Sixteen positions or one, a binder is its side chains

Designing a minibinder for an archaeal NifU domain

The target is an archaeal NIF system FeS cluster assembly NifU N-terminal domain-containing protein.

Target sequence: MKTDSIYKEELMDIYSEKLNFGKLKNKTNSGTLKNPGCEDEFTLELDIKKGKINDAKFHGTGCVISTVSVSVLTEKIKGMDLENAKKLTKKDLDHLLGIEIIPTRIKCELLSLEILKRIK

Starting binder: GLDNLSKKEKKKMYKEMLIFPIVKEVEEEHLKKGLTPEEFDKAKDKVTKEKKKEHPELFDEEFEAELELQLKELAEYLNQ

Structure prediction before any mutation:
């Protein structure tokens, strides 16, 4: 049905459970970025061991789309090599979210990936 | 779940989750038909009115301002 397919209860669960929201006890790397012209601002914290992401969390503020995108991204990258994690794309995030994000909200979705790409 | 959120946080989540399908439905109609600016405004008003009937408690002043902003951004995007 066209009218019922846009949002999933799963995204509401991810948002309400605050998946991966918080600060890491053993943070080794982090990055912060704000979307220009809006209030979305997140800090991504990584615990990297031998080039692999052992754990990931984030904190900050943002809309529902940007928040759930950071949540699913941080969950996905656990156990990945950092350089391979940086190769994730919008298509990968859309698969994790289970929906295709509309063009006007793409900057909200991609804030998470942009932060990750800037972490050194 | 939802028990971890305050009433205010729940209302914010429901508002933002409602804006997305409104904007997406208007976009999809434009992509399907190639709406004129007048037709775009009519599609916007129609979808908004339908959703307001379903969720009148979410359509406060803050919600309507944010929705109008996002529909304006959509119109600008589609005119590029």
């Amino acid at each position: 049905m066209k009218t019922d397919s846009i949002y999933k209860e799963e995204l509401m669960d991810i948002y309400s459970e605050k998946l991966n929201f918080g600060k890491l006890k053993n943070k080794t790397n982090s990055g912060t970025l704000k979307n220009p012209g809006c209030e979305d601002e997140f800090t991504l914290e990584l615990d990297i061991k031998k080039g692999k992401i052992n754990d990931a969390k984030f904190h900050g503020t943002g809309c529902v789309i940007s928040t759930v995108s950071v949540s699913v991204l941080t969950e996905k990258i656990k156990g990945m090599d950092l350089e391979n994690a940086k190769k994730l794309t919008k298509k990968d995030l859309d698969h994790l979210l289970g929906i295709e994000i509309i063009p006007t909200r793409i900057k909200c979705e991609l804030l998470s990936l942009e932060i990750l790409k800037r972490i050194k | 779940g939802l028990d971890n959120l305050s009433k205010k946080e729940k209302k914010k989540m429901y508002k933002e989750m409602l804006i997305f399908p409104i904007v997406k439905e208007v976009e999809e109609e434009h992509l399907k038909k190639g709406l004129t600016p007048e037709e775009f405004d009519k599609a916007k008003d129609k979808v908004t009115k339908e959703k307001k009937k379903e969720h009148p408690e979410l359509f406060d002043e803050e919600f309507e301002a944010e929705l109008e902003l996002q529909l304006k951004e959509l119109a600008e995007y589609l005119n590029q």

Every structure and outcome here is a computer model's prediction, with nothing measured in a lab.

Relative to the starting binder, our first parent sequence, is the E16→L variant a tighter or a looser binder? Looser, the model predicts. The swap replaces an acid in the binder's first helix with a hydrophobic side chain. Neither version settles reliably on the target, so no contact explains the drop.

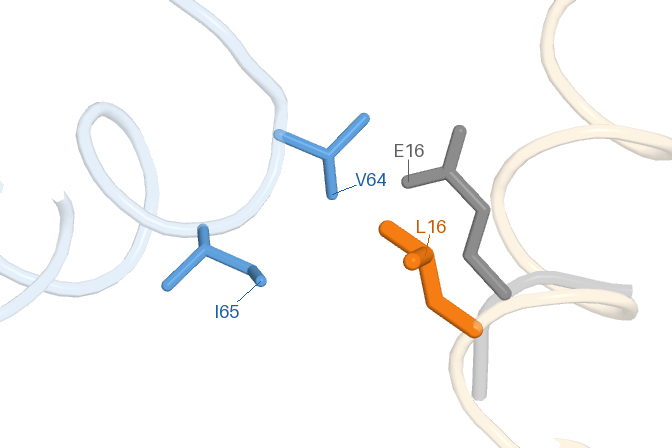
E16→L near target V64 and I65, with the old binder overlaid on the new pose; close-ups show the old side chain gray, the new one orange and target residues blue. The close-ups each come from a single predicted structure, whose polar contacts are dashed; the text counts only contacts that most of the models share.

Does M13→I reduce predicted affinity? Yes, it seems to. A flexible methionine in the same helix becomes a stiffer, branched isoleucine, but the binder's placement remains too uncertain to say why that hurts.

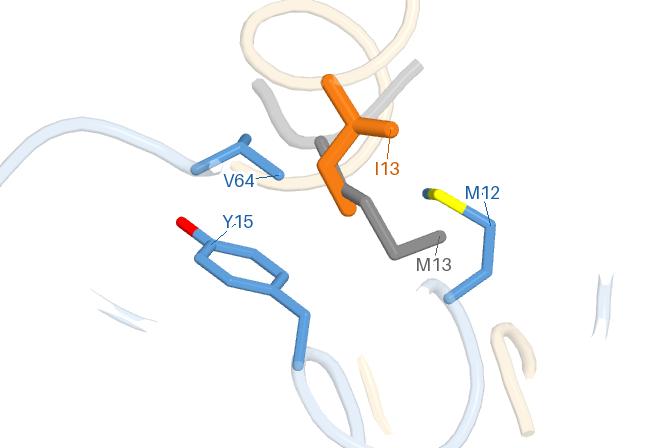
M13→I with target M12, Y15 and V64.

Does V23→N improve binding, or is it a liability? Neither; it is predicted to be about neutral. This first-helix position turns from nonpolar to polar, and the binder still has no clear place on the target.

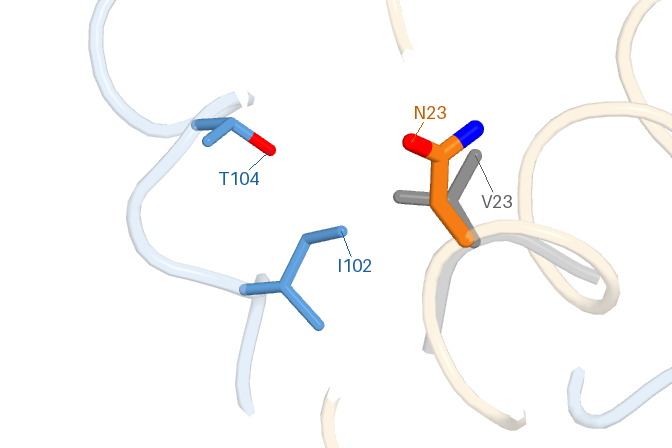
V23→N with target I102 and T104.

Is the G1→N variant a tighter or a looser binder? Neither; computed affinity roughly matches the parent sequence. Adding a side chain at the binder's looped tip leaves the docking unresolved.

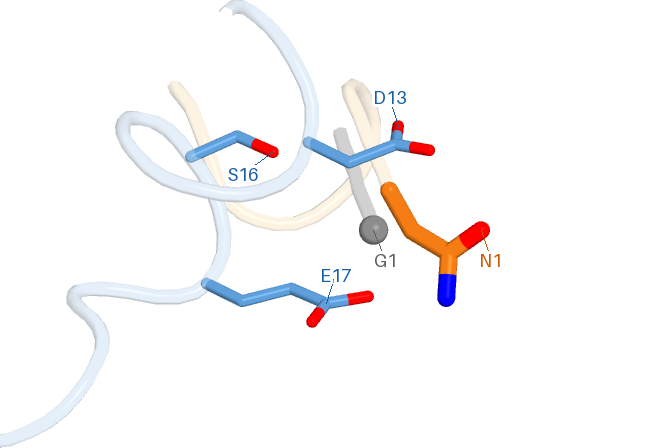
G1→N with target D13, S16 and E17.

Does E16→N weaken binding? Yes, predicted affinity falls. There are no trustworthy contacts to compare, but a polar and a hydrophobic replacement have now both lost ground, suggesting that glutamate's charge or shape matters here.

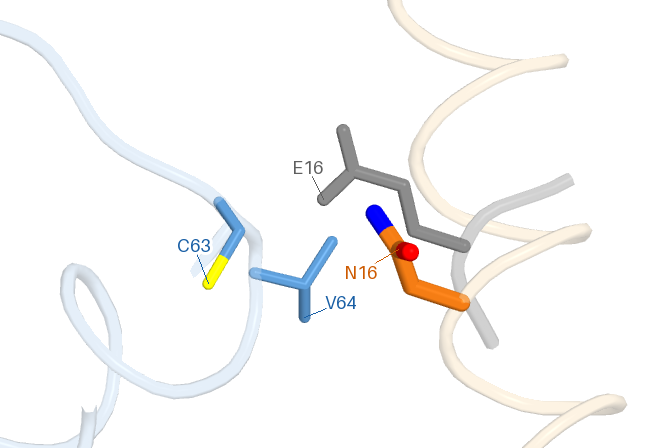
E16→N with target C63 and V64.

Is K32→I an improvement or a liability? A liability, by the model's estimate. The swap removes a positive charge late in the first helix. With neither version firmly docked, the cause is unclear.

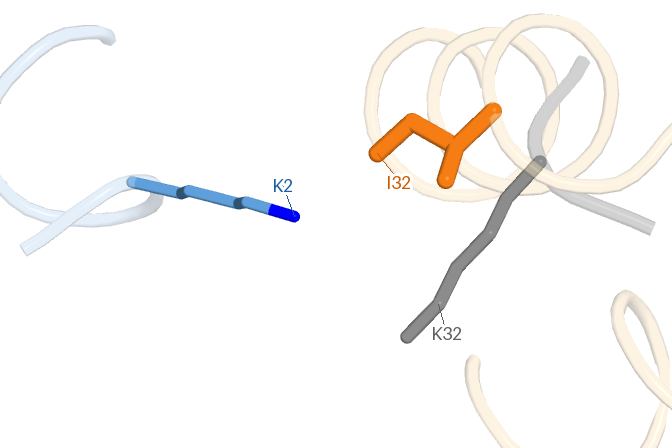
K32→I with target K2.

Does the E27→D variant hold the target more tightly or more loosely? Neither; predicted affinity is about the same. Aspartate keeps the charge on a shorter side chain in the first helix, and the binding mode stays uncertain.

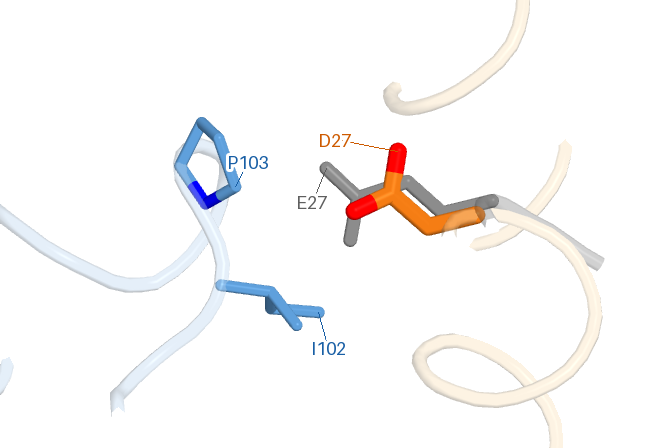
E27→D with target I102 and P103.

Does E27→V reduce affinity? Yes, in the prediction it does. Valine removes the charge and is short and branched near the backbone, a shape helices tend to dislike. That may contribute, though there is no dependable interface to inspect.

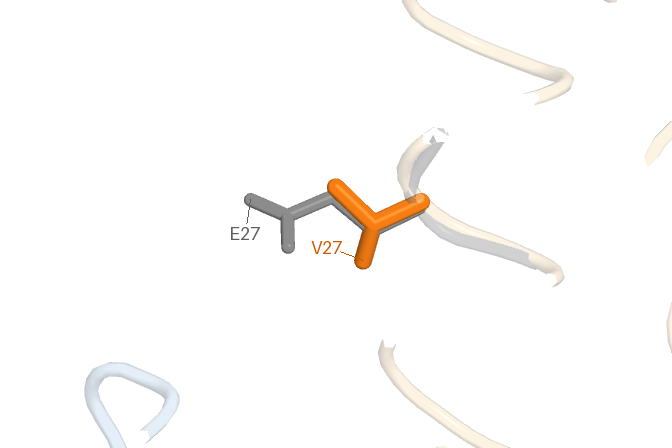
E27→V, with the old binder overlaid on the new pose and no target residue close enough to draw.

Does K24→E help binding or hinder it? It is predicted to hinder it. The swap reverses a charge in the first helix, but neither version docks convincingly enough to reveal a partner for it.

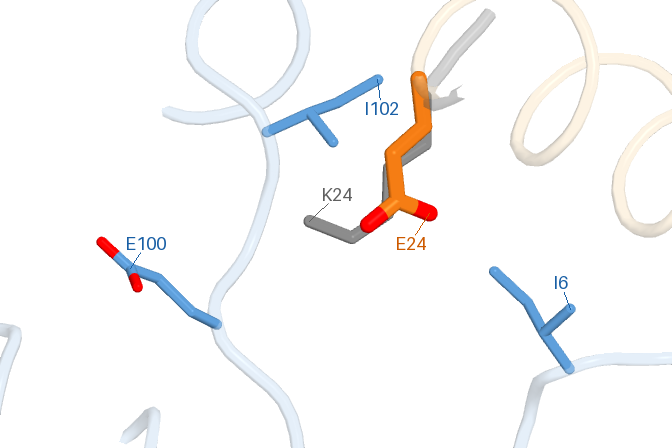
K24→E with target I6, E100 and I102.

Is the E27→L variant a tighter or a looser binder? Far tighter, the model predicts. Where the glutamate version had no settled position, the binder now docks with L27 against I102, in a target loop. Hydrophobic character alone seems insufficient, since valine did worse than glutamate. Leucine reaches farther and suits a helix better, which may let it cover this nonpolar side chain. E27→L joins the parent sequence.

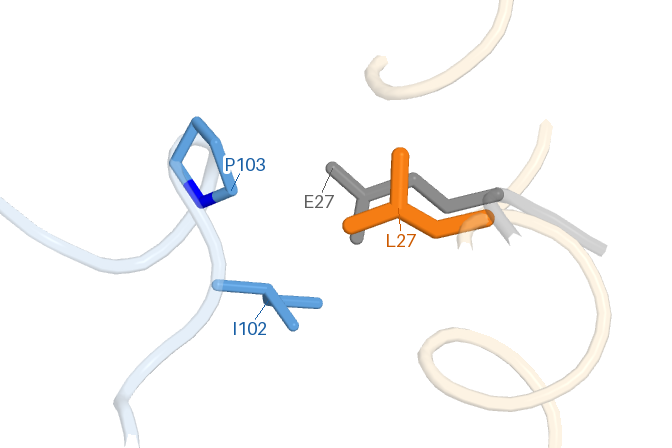
E27→L with target I102 and P103.

Does K12→V lower affinity? Yes, predicted affinity drops sharply. In the parent sequence, K12 reaches from the first helix to hydrogen-bond with the backbone of target G62. Valine's side chain cannot make that bond and only grazes target Y15, G62, C63 and V64. These glancing contacts appear to be a poor substitute for lysine's long, polar reach.

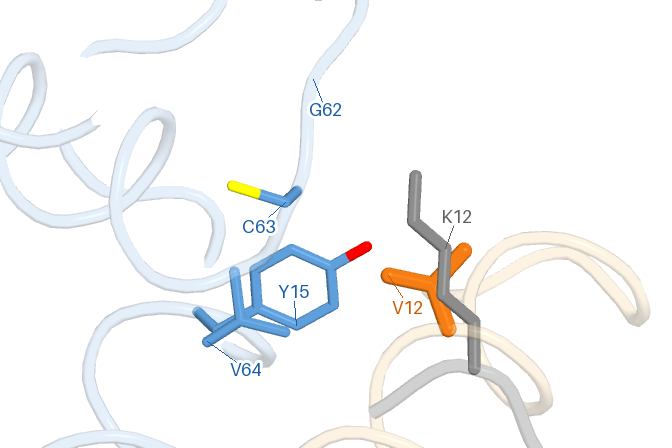
K12→V with target Y15, G62, C63 and V64.

Do L18→I and F20→Y together improve binding, or are they a liability? They improve modelled binding. Both sit in the first helix, where position 18 has no persistent target contact before or after. F20 lay against target I65, I99, I101 and I102. Y20 keeps I65 and I102, trades the other two for R105, and adds a hydrogen bond to the backbone of I102. Binder M13 also gains contact with target V64.

Tyrosine plausibly suits this spot because its ring covers isoleucines while its hydroxyl can bond to exposed loop backbone. The swaps arrive together, though, so neither can claim the gain alone. Both enter the parent sequence.

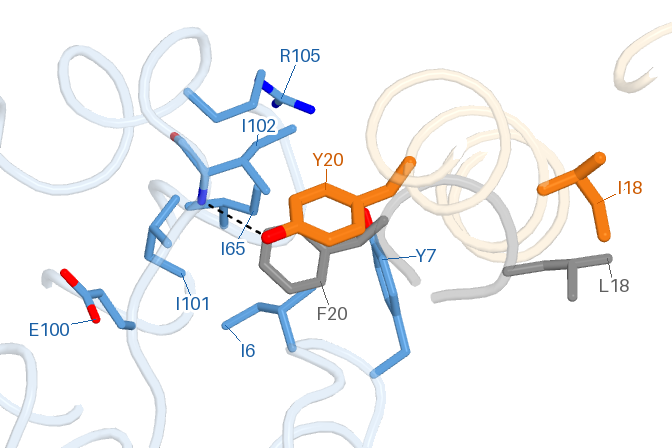
F20→Y and L18→I with target I6, Y7, I65, E100, I101, I102 and R105.

Does L74→N make a tighter or a looser binder? A much looser one, according to the prediction. L74, in the binder's third helix, rests against target T104, and with asparagine there the binder loses its defined placement. Leucine probably supplies nonpolar cover for the threonine's methyl group, and may also help hold the binder's helices together.

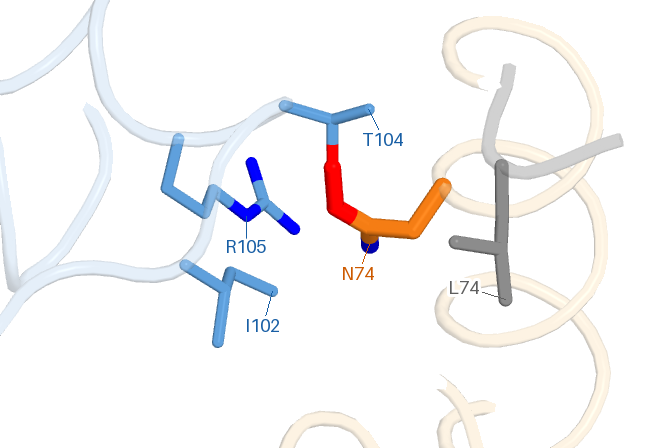
L74→N with target I102, T104 and R105.

Do E16→L and Q70→Y together reduce affinity? Yes, computed affinity falls steeply. In the parent sequence, E16 touches target C63 and V64 and hydrogen-bonds to the V64 backbone, while Q70, in the third helix, leans on target R105. The variant no longer docks reliably. Leucine's side chain cannot accept a hydrogen bond, which fits its earlier loss on its own, but the bulky tyrosine may share the blame.

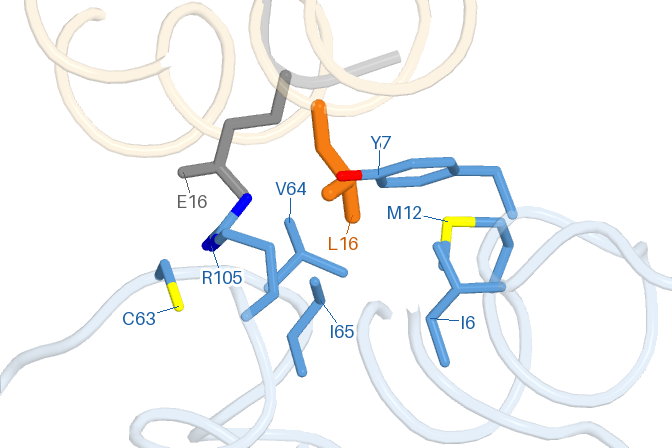
E16→L, with the variant overlaid on the earlier design's pose, and target I6, Y7, M12, C63, V64, I65 and R105.

Is the pairing of K12→R and Q70→E an asset or a liability? It is predicted to be a serious liability. R12 keeps the hydrogen bond to the target's G62 backbone and adds contact with G62 and C63, while E70 turns a simple contact with target R105 into a salt bridge. The visible loss is elsewhere, as binder Y77 leaves target T104. That could matter, but the contacts do not fully explain so large a drop, and neither swap is tested alone. A new salt bridge is no guarantee of a better design.

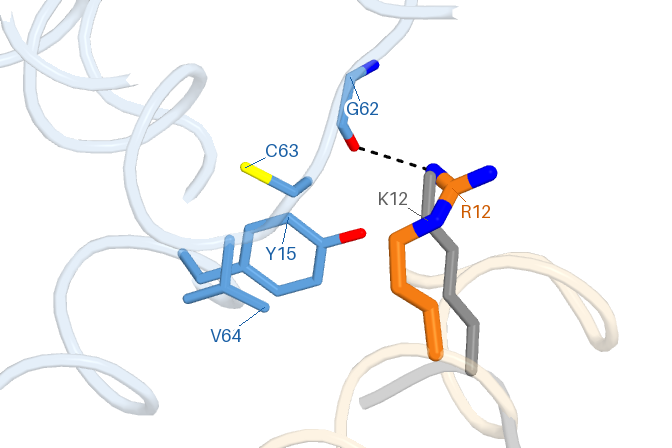
K12→R with target Y15, G62, C63 and V64.

Is the P21→D variant a tighter or a looser binder? Tighter, the model predicts. P21, in the first helix, had no lasting target contact. D21 sits against target S5 and hydrogen-bonds to both that serine and the backbone of I6. Aspartate's short carboxylate suits such loop donors, and removing proline may also relax the helix. These gains apparently outweigh two losses: binder E9's salt bridge to target K18, and binder K12's bond to the G62 backbone. P21→D is kept.

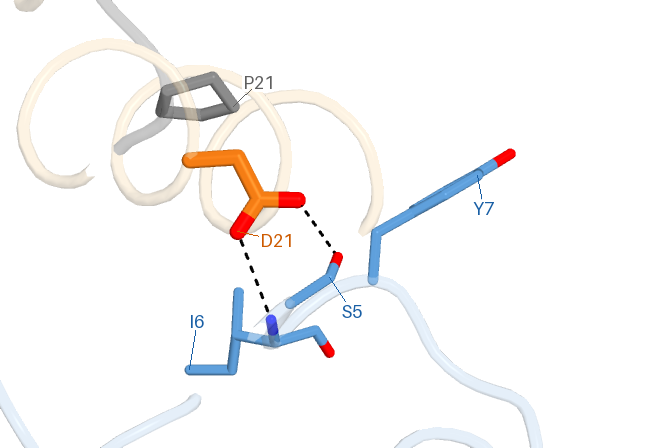
P21→D with target S5, I6 and Y7.

That makes the best design overall the one carrying L18→I, F20→Y, P21→D and E27→L. It has a confidently modelled interface and is predicted to bind far better than the starting binder.

Final binder: GLDNLSKKEKKKMYKEMIIYDIVKEVLEEHLKKGLTPEEFDKAKDKVTKEKKKEHPELFDEEFEAELELQLKELAEYLNQ

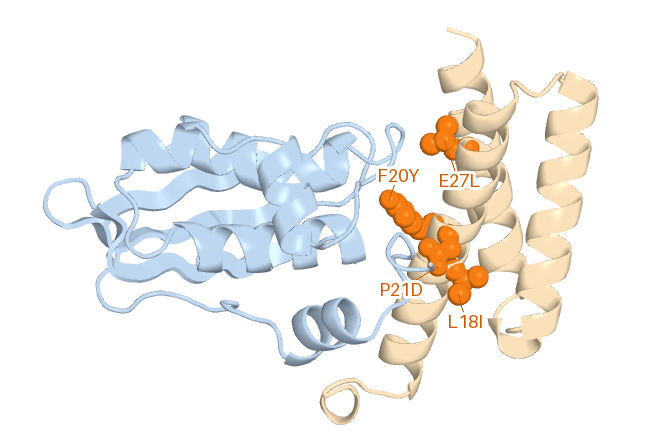
The whole final complex, with the target pale blue, the binder pale orange and side chains that differ from the start as orange spheres.

So what does this target want? The predictions favor nonpolar cover for its loop around I102, P103 and T104. Binder L27 covers I102 and P103, with V23 and K24 also meeting I102, while L74 and Y77 rest on T104. Leucine at 27 and 74 has the clearest support. Farther along the interface, binder M13, Y14, M17 and I18 lay hydrophobic side chains across a patch that includes target I6, Y7, L11, M12, Y15 and V64.

The predictions also favor polar groups that reach exposed loop backbone: glutamate at binder position 16 for target V64, aspartate at 21 for S5 and I6, and tyrosine at 20 for E100 and I102, though that tyrosine was only tested with I18. Lysine is the safest choice at 12, even though its bond to G62 is absent from the final model.

The swaps to avoid, by these predictions, are valine at 12 or 27, asparagine at 74, leucine or asparagine at 16, and the pairs tried with changes to Q70. Isoleucine at 13 or 32 and glutamate at 24 also fared worse, though only before the binder had a settled place on the target.